Side-chain substitutions in a nanobody designed against a HicB family protein

The target is a HicB family protein from Streptomyces, possibly a single domain of it.

Target sequence: MITYKATAERRGPFWVVRVDGLPEGEQNTTQGLTWTEAHENARDLVSLVLGIDDDPAAYAVELLLAEASGRTTPTH

Starting nanobody, numbered sequentially: EVQLVESGGGLVQAGGFLRLSCELRGSTVSLKAMAWFRQAPGKEREFVAGMDSDALYAEFVKGRFTISRDNAKSTVYLQMSSLKPEDTAIYFCARVLGKLKHVNPEYGAYWGRGTQVTVSS

Modelled complex:
């Protein structure tokens, strides 16, 4: 089972989510109003980009805060 | 890789009609909520119509357009009638990521490449 890492950043009323590991030139960004919706929409994006079933057993998305994902913020 | 394939655009005279189609190509991926947006030159992409279990239309549509779907063919349609020159735009199909009422032109959908509609006076 492949796990795709994704990072979320709060922008206004939305979590904006970038998914890593998708093919170059493909859409890799989506959004959600809540953390749960952002995660669901990220899974949905992976399913669409790769053309695979949205089955929890087929792949996973690990959603992390952008600041927790190895950001360039030196104070961490 | 899932593709949204729009078709049915073209040149039509004012008062005319067109039927746009958008096929979601990819095994087993569900339609969920689908939408049509349009973008005229120099303007931002704007919502036209969308459908989950119910249809939702932008106010400017005023009953002129009808959205429908055929789940067996993984296709959504936009039947356009009483076309006006101001309807001239590229029409984009969108597979909504999240709730239809929150769909937006930036990160709220997975997008097709668009089909040109030109309405001459």
């Amino acid at each position: 089972m492949i796990t795709y890492k994704a990072t979320a950043e709060r922008r206004g009323p939305f979590w904006v989510v970038r998914v890593d590991g998708l093919p170059e030139g493909e859409q890799n960004t989506t959004q959600g109003l809540t953390w749960t919706e952002a995660h669901e929409n990220a899974r949905d994006l992976v399913s669409l980009v790769l053309g695979i079933d949205d089955d929890p057993a087929a792949y996973a998305v690990e959603l992390l805060l952008a600041e927790a994902s190895g950001r360039t913020t030196p104070t961490h | 890789e899932v593709q949204l394939v729009e078709s049915g655009g073209g040149l039509v005279q004012a008062g005319g009609f067109l039927r746009l189609s958008c096929e979601l190509r990819g095994s087993t991926v569900s339609l969920k909520a689908m939408a049509w947006f349009r973008q005229a030159p120099g303007k931002e992409r704007e919502f036209v119509a969308g459908m989950d279990s119910d249809a939702l239309y932008a106010e400017f549509v005023k009953g002129r357009f009808t959205i429908s779907r055929d789940n067996a063919k993984s296709t959504v349609y936009l039947q356009m009638s009483s076309l006006k020159p101001e309807d001239t735009a590229i029409y984009f199909c969108a597979r909504v990521l999240g709730k239809l009422k929150h769909v937006n032109p930036e990160y709220g959908a997975y997008w097709g490449r668009g089909t040109q509609v030109t309405v001459s006076s």

All structures and binding effects described here are computed, not measured.

The first variant, K99R/Y110Q, alters CDR3 of the starting nanobody, the initial reference. Lys99 grazes target Glu37, and Tyr110 rests on target Leu48 and Val49. Computed binding goes down sharply, and no reliable complex emerges. Glutamine may cover this nonpolar patch poorly, though its effect is not isolated.

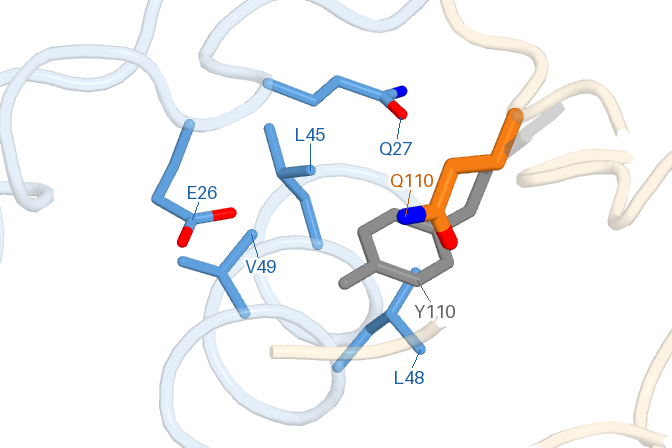
Y110Q near target Leu48 and Val49, with the old side chain gray, the new one orange and target residues blue. Each close-up shows one of several predicted models, with close polar atoms joined by dashes; some don't hold up in repeat predictions, and the text doesn't count them.

In T28L/R95L, the CDR1 threonine being replaced hydrogen-bonds to target Asp53, while the CDR3 arginine forms a salt bridge with target Asp44 and lies against Leu48. The pair is predicted to weaken binding. The pose is uncertain, but leucine can supply neither polar interaction.

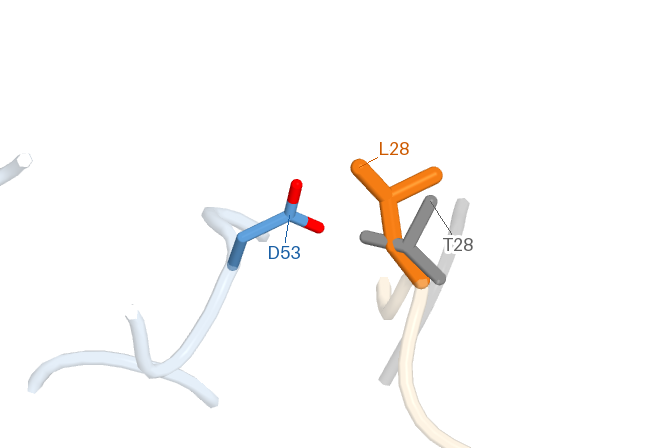
T28L beside target Asp53, overlaid on the reference pose.

T28I/A109Y changes the same threonine along with CDR3 Ala109, whose backbone hydrogen-bonds to target Gln27. Computed binding goes up, and this variant becomes the reference. Ile28 only brushes target Ile52 and Asp53, and Tyr109 keeps the backbone bond. Elsewhere, binder Leu97 and Val103 gain contacts with target Gln31, and binder Asn104 with target Phe14, although Gly98 and Asn104 give up hydrogen bonds. The benefit may come from this resettling of CDR3.

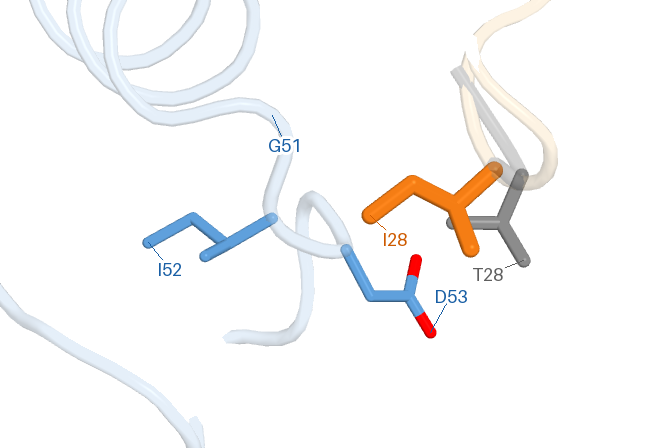
T28I beside target Gly51, Ile52 and Asp53.

I28T/R95K replaces the lightly engaged Ile28 and Arg95, the partner of target Asp44. The combination is computed to be unfavorable. Thr28 meets target Asp53 and bonds to the Asp54 backbone, but neither Lys95 nor binder Lys32 now pairs with target Asp44. Positive charge alone apparently cannot replace the reach and hydrogen-bonding geometry of arginine.

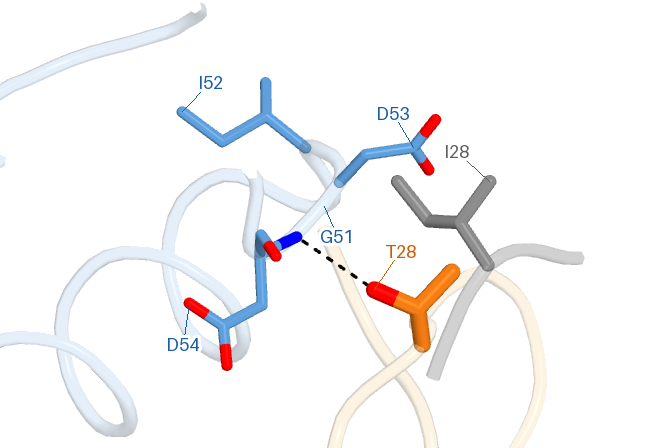
I28T beside target Asp53 and Asp54.

In V29T/V103I/Y109D, the original residues respectively skim target Leu48, lie against Gln31 and bond through the backbone to Gln27. A large drop in computed binding follows, with no dependable pose. Added negative charge near an acidic target could be responsible, as could either valine substitution.

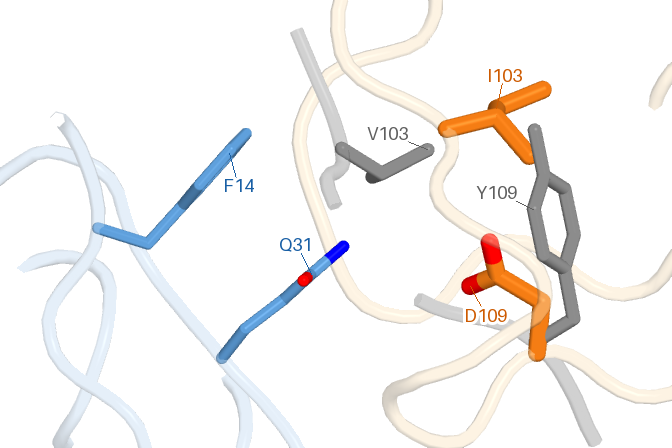
Y109D and V103I with target Phe14 and Gln31.

I28T/A33V/Y109A restores the starting residues near target Asp53 and Gln27 and enlarges CDR1 Ala33, which has no stable target contact. Binding is predicted to weaken. The nanobody shifts, Thr28 bonds to the backbone of target Gly51, and binder Leu97 loses its bond to target Gln31. Ala109 still holds target Gln27, so the altered placement may matter more than that local contact.

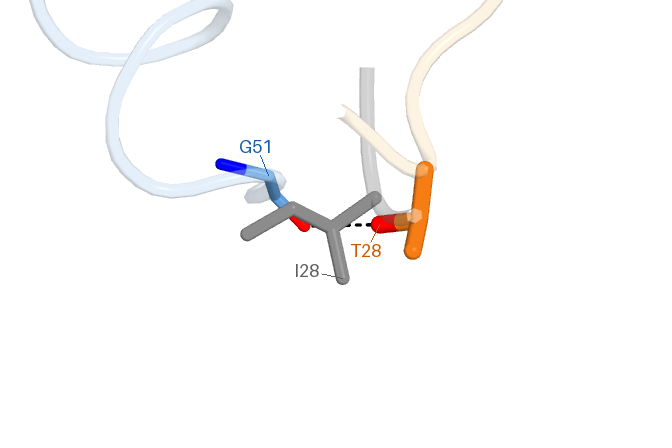
I28T near target Gly51, with the reference binder overlaid on the new pose.

V103T/Y110L alters the side chains resting on target Gln31 and Leu48. It is computed to be strongly unfavorable. Thr103 makes only glancing contact, and Leu110 lies against target Gln27 instead of Leu48. Hydrophobicity at position 110 may be insufficient without the ring's size and shape.

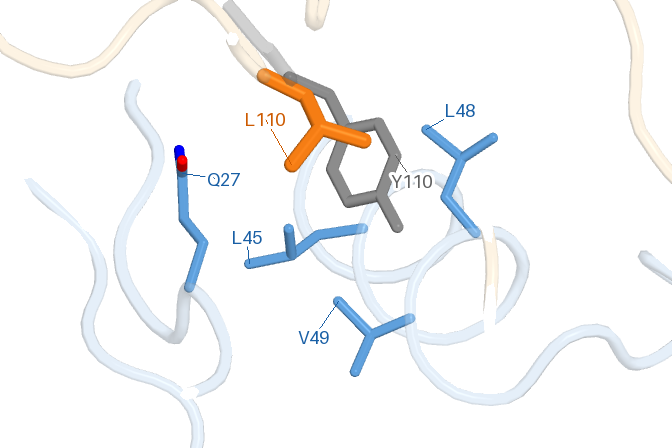
Y110L among target Gln27, Leu45, Leu48 and Val49.

I28Y/R95V/G108Q replaces the salt-bridging Arg95 together with Ile28 and CDR3 Gly108, which lightly touch target Asp53 and Gln31, respectively. Computed binding falls steeply, and the nanobody cannot be placed with confidence. Loss of the arginine is a plausible cause, although bulk at either other site may contribute.

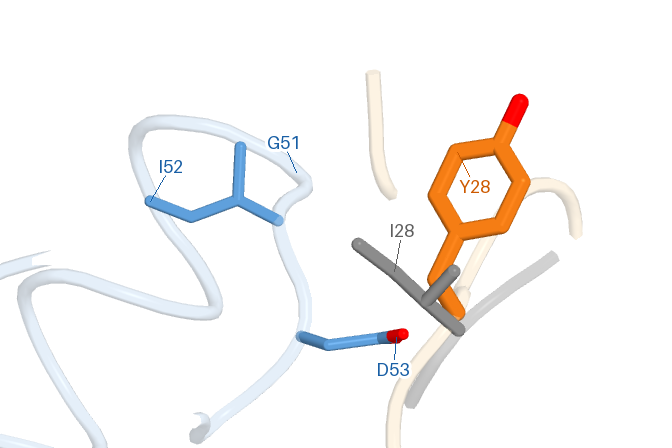
I28Y beside target Gly51, Ile52 and Asp53.

I28S/H102S/N104D again changes Ile28, now with CDR3 His102, which leans on target Leu33, and Asn104, which contacts target Phe14 and Gln31. The set is predicted to strengthen binding and is carried forward as the reference. Ser28 recovers the hydrogen bond to target Asp53, Ser102 touches the target only lightly, and Asp104 retains the asparagine's contacts. A small hydroxyl donor probably suits the target carboxylate, but cannot be given sole credit.

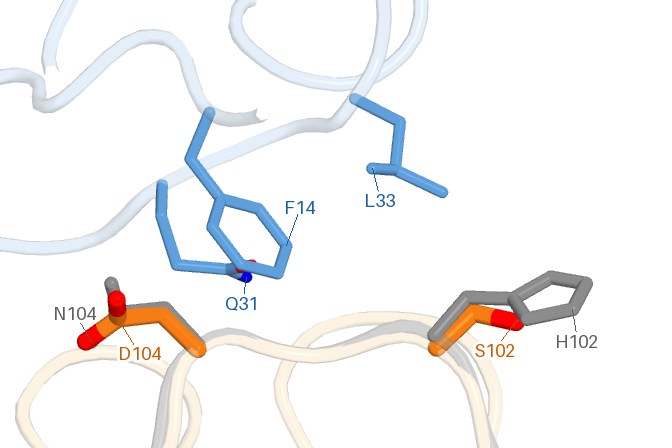
N104D and H102S with target Phe14, Gln31 and Leu33.

L97A/Y107F trims two CDR3 side chains. Leu97 sits against target Asp44 and Leu45, and Tyr107 spans target Val16, Thr29, Thr30 and Gln31. Computed binding goes far down, leaving no trustworthy pose. Both residues also make backbone hydrogen bonds, which the leucine's bulk or the tyrosine's hydroxyl may help to position.

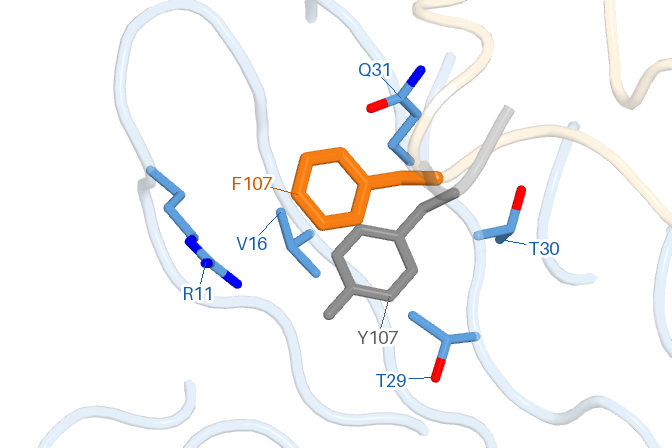
Y107F among target Arg11, Val16, Thr29, Thr30 and Gln31.

G108A/Y110N changes the glycine bordering target Gln31 and the tyrosine covering target Leu48. The prediction is much weaker binding, without a well-defined complex. Like glutamine, asparagine is probably too polar and too small to replace the ring.

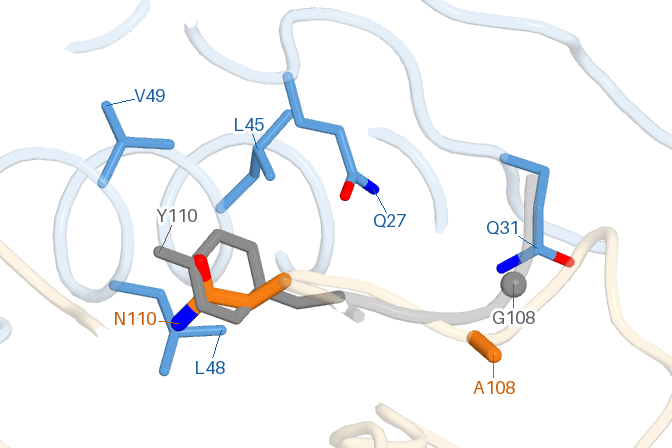
Y110N and G108A near target Gln31 and Leu48, overlaid on the reference pose.

G98M/Y110G adds a side chain at CDR3 Gly98, which grazes target Asn41, and removes the one lying on target Leu48. This is computed to be highly unfavorable. No reliable pose is available, but uncovering the leucine would fit the other variants at position 110.

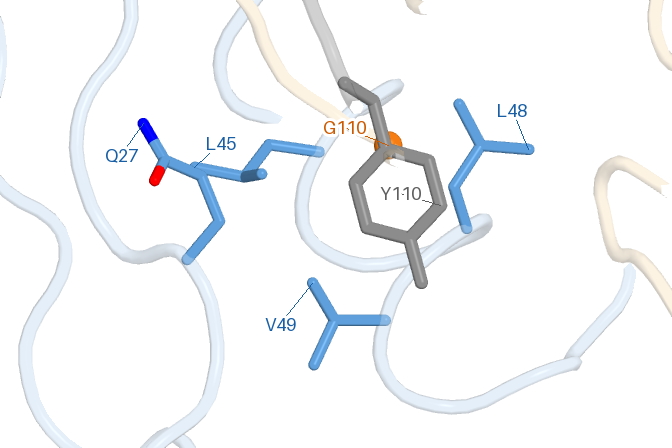
Y110G among target Gln27, Leu45, Leu48 and Val49.

R95K/Y109L exchanges the arginine paired with target Asp44 and the tyrosine whose backbone bonds to target Gln27. Computed binding drops greatly, and the placement is unresolved. Lysine again seems a poor stand-in for arginine, though Leu109 may add to the cost.

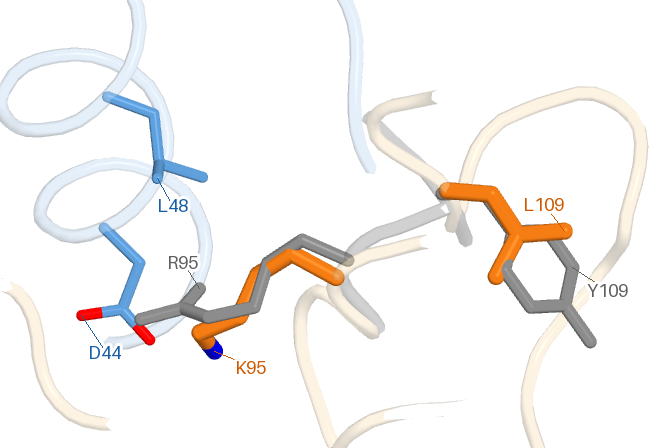
R95K and Y109L with target Asp44 and Leu48.

V29H/V103Y puts rings in place of the valines seated on target Leu48 and Gln31. It is predicted to weaken binding severely. His29 hydrogen-bonds to target Ser47 and Ile52, and Tyr103 to target Glu37, but binder Leu97 and Asp104 lose their backbone bonds to target Gln31. The larger side chains appear to gain contacts at the expense of a close CDR3 fit.

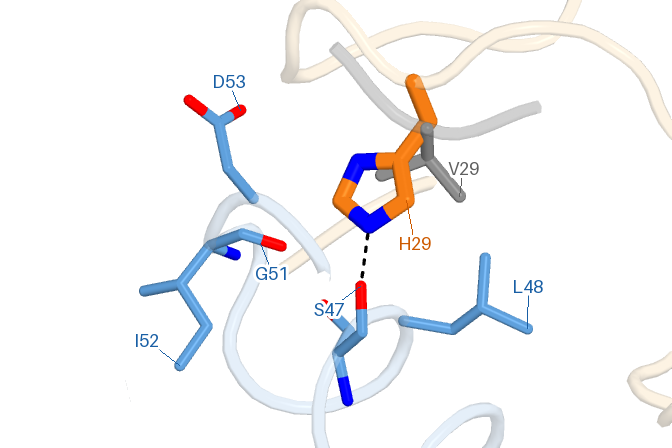
V29H among target Ser47, Leu48, Gly51 and Ile52.

S102R/G108S/Y109D replaces Ser102 and Gly108, both loosely touching target Gln31, and Tyr109 beside target Gln27. Computed binding goes down heavily, with no credible pose. Asp109 is suspect because it also featured in an earlier large loss, but it is never tested alone.

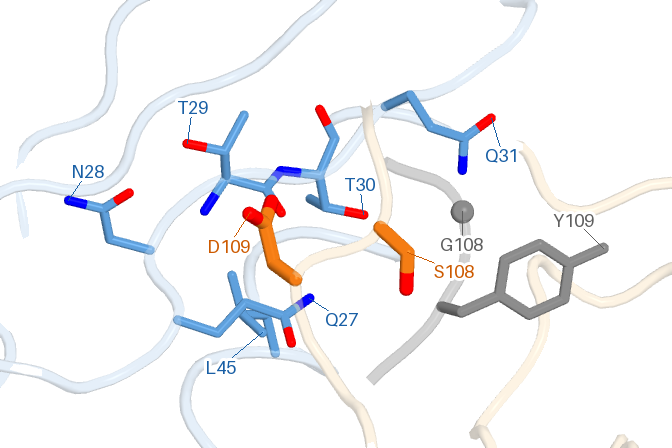
Y109D and G108S along target Gln27 to Gln31, overlaid on the reference pose.

S102H/D104N reverts Ser102, which skims target Leu33, and Asp104, which rests on target Phe14 and Gln31. The reversion is computed to be unfavorable. His102 regains its packing against target Leu33, and Asn104 keeps the aspartate's contacts, so the contacts do not explain the loss. Because Ser28 is unchanged, the Ser102/Asp104 pair evidently carries a predicted benefit of its own.

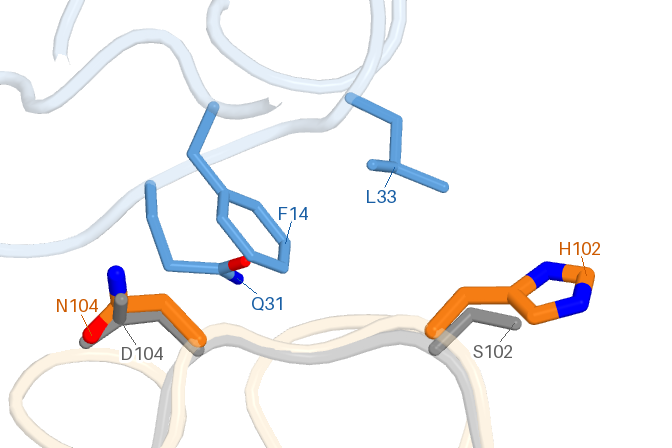
D104N and S102H with target Phe14, Gln31 and Leu33.

The best design overall carries T28S/H102S/N104D/A109Y. Its computed binding is far above that of the starting nanobody, and its interface is predicted with moderate confidence.

Final sequence: EVQLVESGGGLVQAGGFLRLSCELRGSSVSLKAMAWFRQAPGKEREFVAGMDSDALYAEFVKGRFTISRDNAKSTVYLQMSSLKPEDTAIYFCARVLGKLKSVDPEYGYYWGRGTQVTVSS

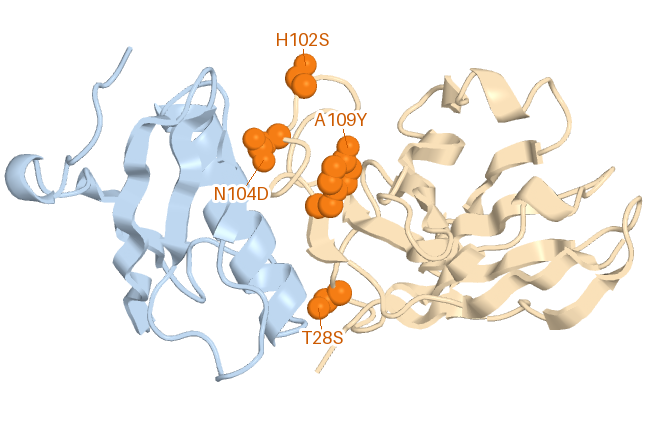
The final complex, with the target pale blue, the binder pale orange and side chains that differ from the start as orange spheres.

The predictions favor a binder that meets target Asp44 with Arg95 and Lys32, covers target Leu45 and Leu48 with Leu97 and Tyr110, and lays Tyr107 along the target strand from Thr29 to Gln31. Around this core they favor a small hydrogen-bond donor at position 28, compact valines at 29 and 103, serine at 102 together with aspartate at 104, and tyrosine at 109. They argue against replacing Arg95, even with lysine, removing the ring at 110, placing aspartate at 109, enlarging Gly108, or adding bulk that disrupts backbone bonds to target Gln31. Since every variant combines substitutions, these preferences remain inferences, best supported at positions 95 and 110.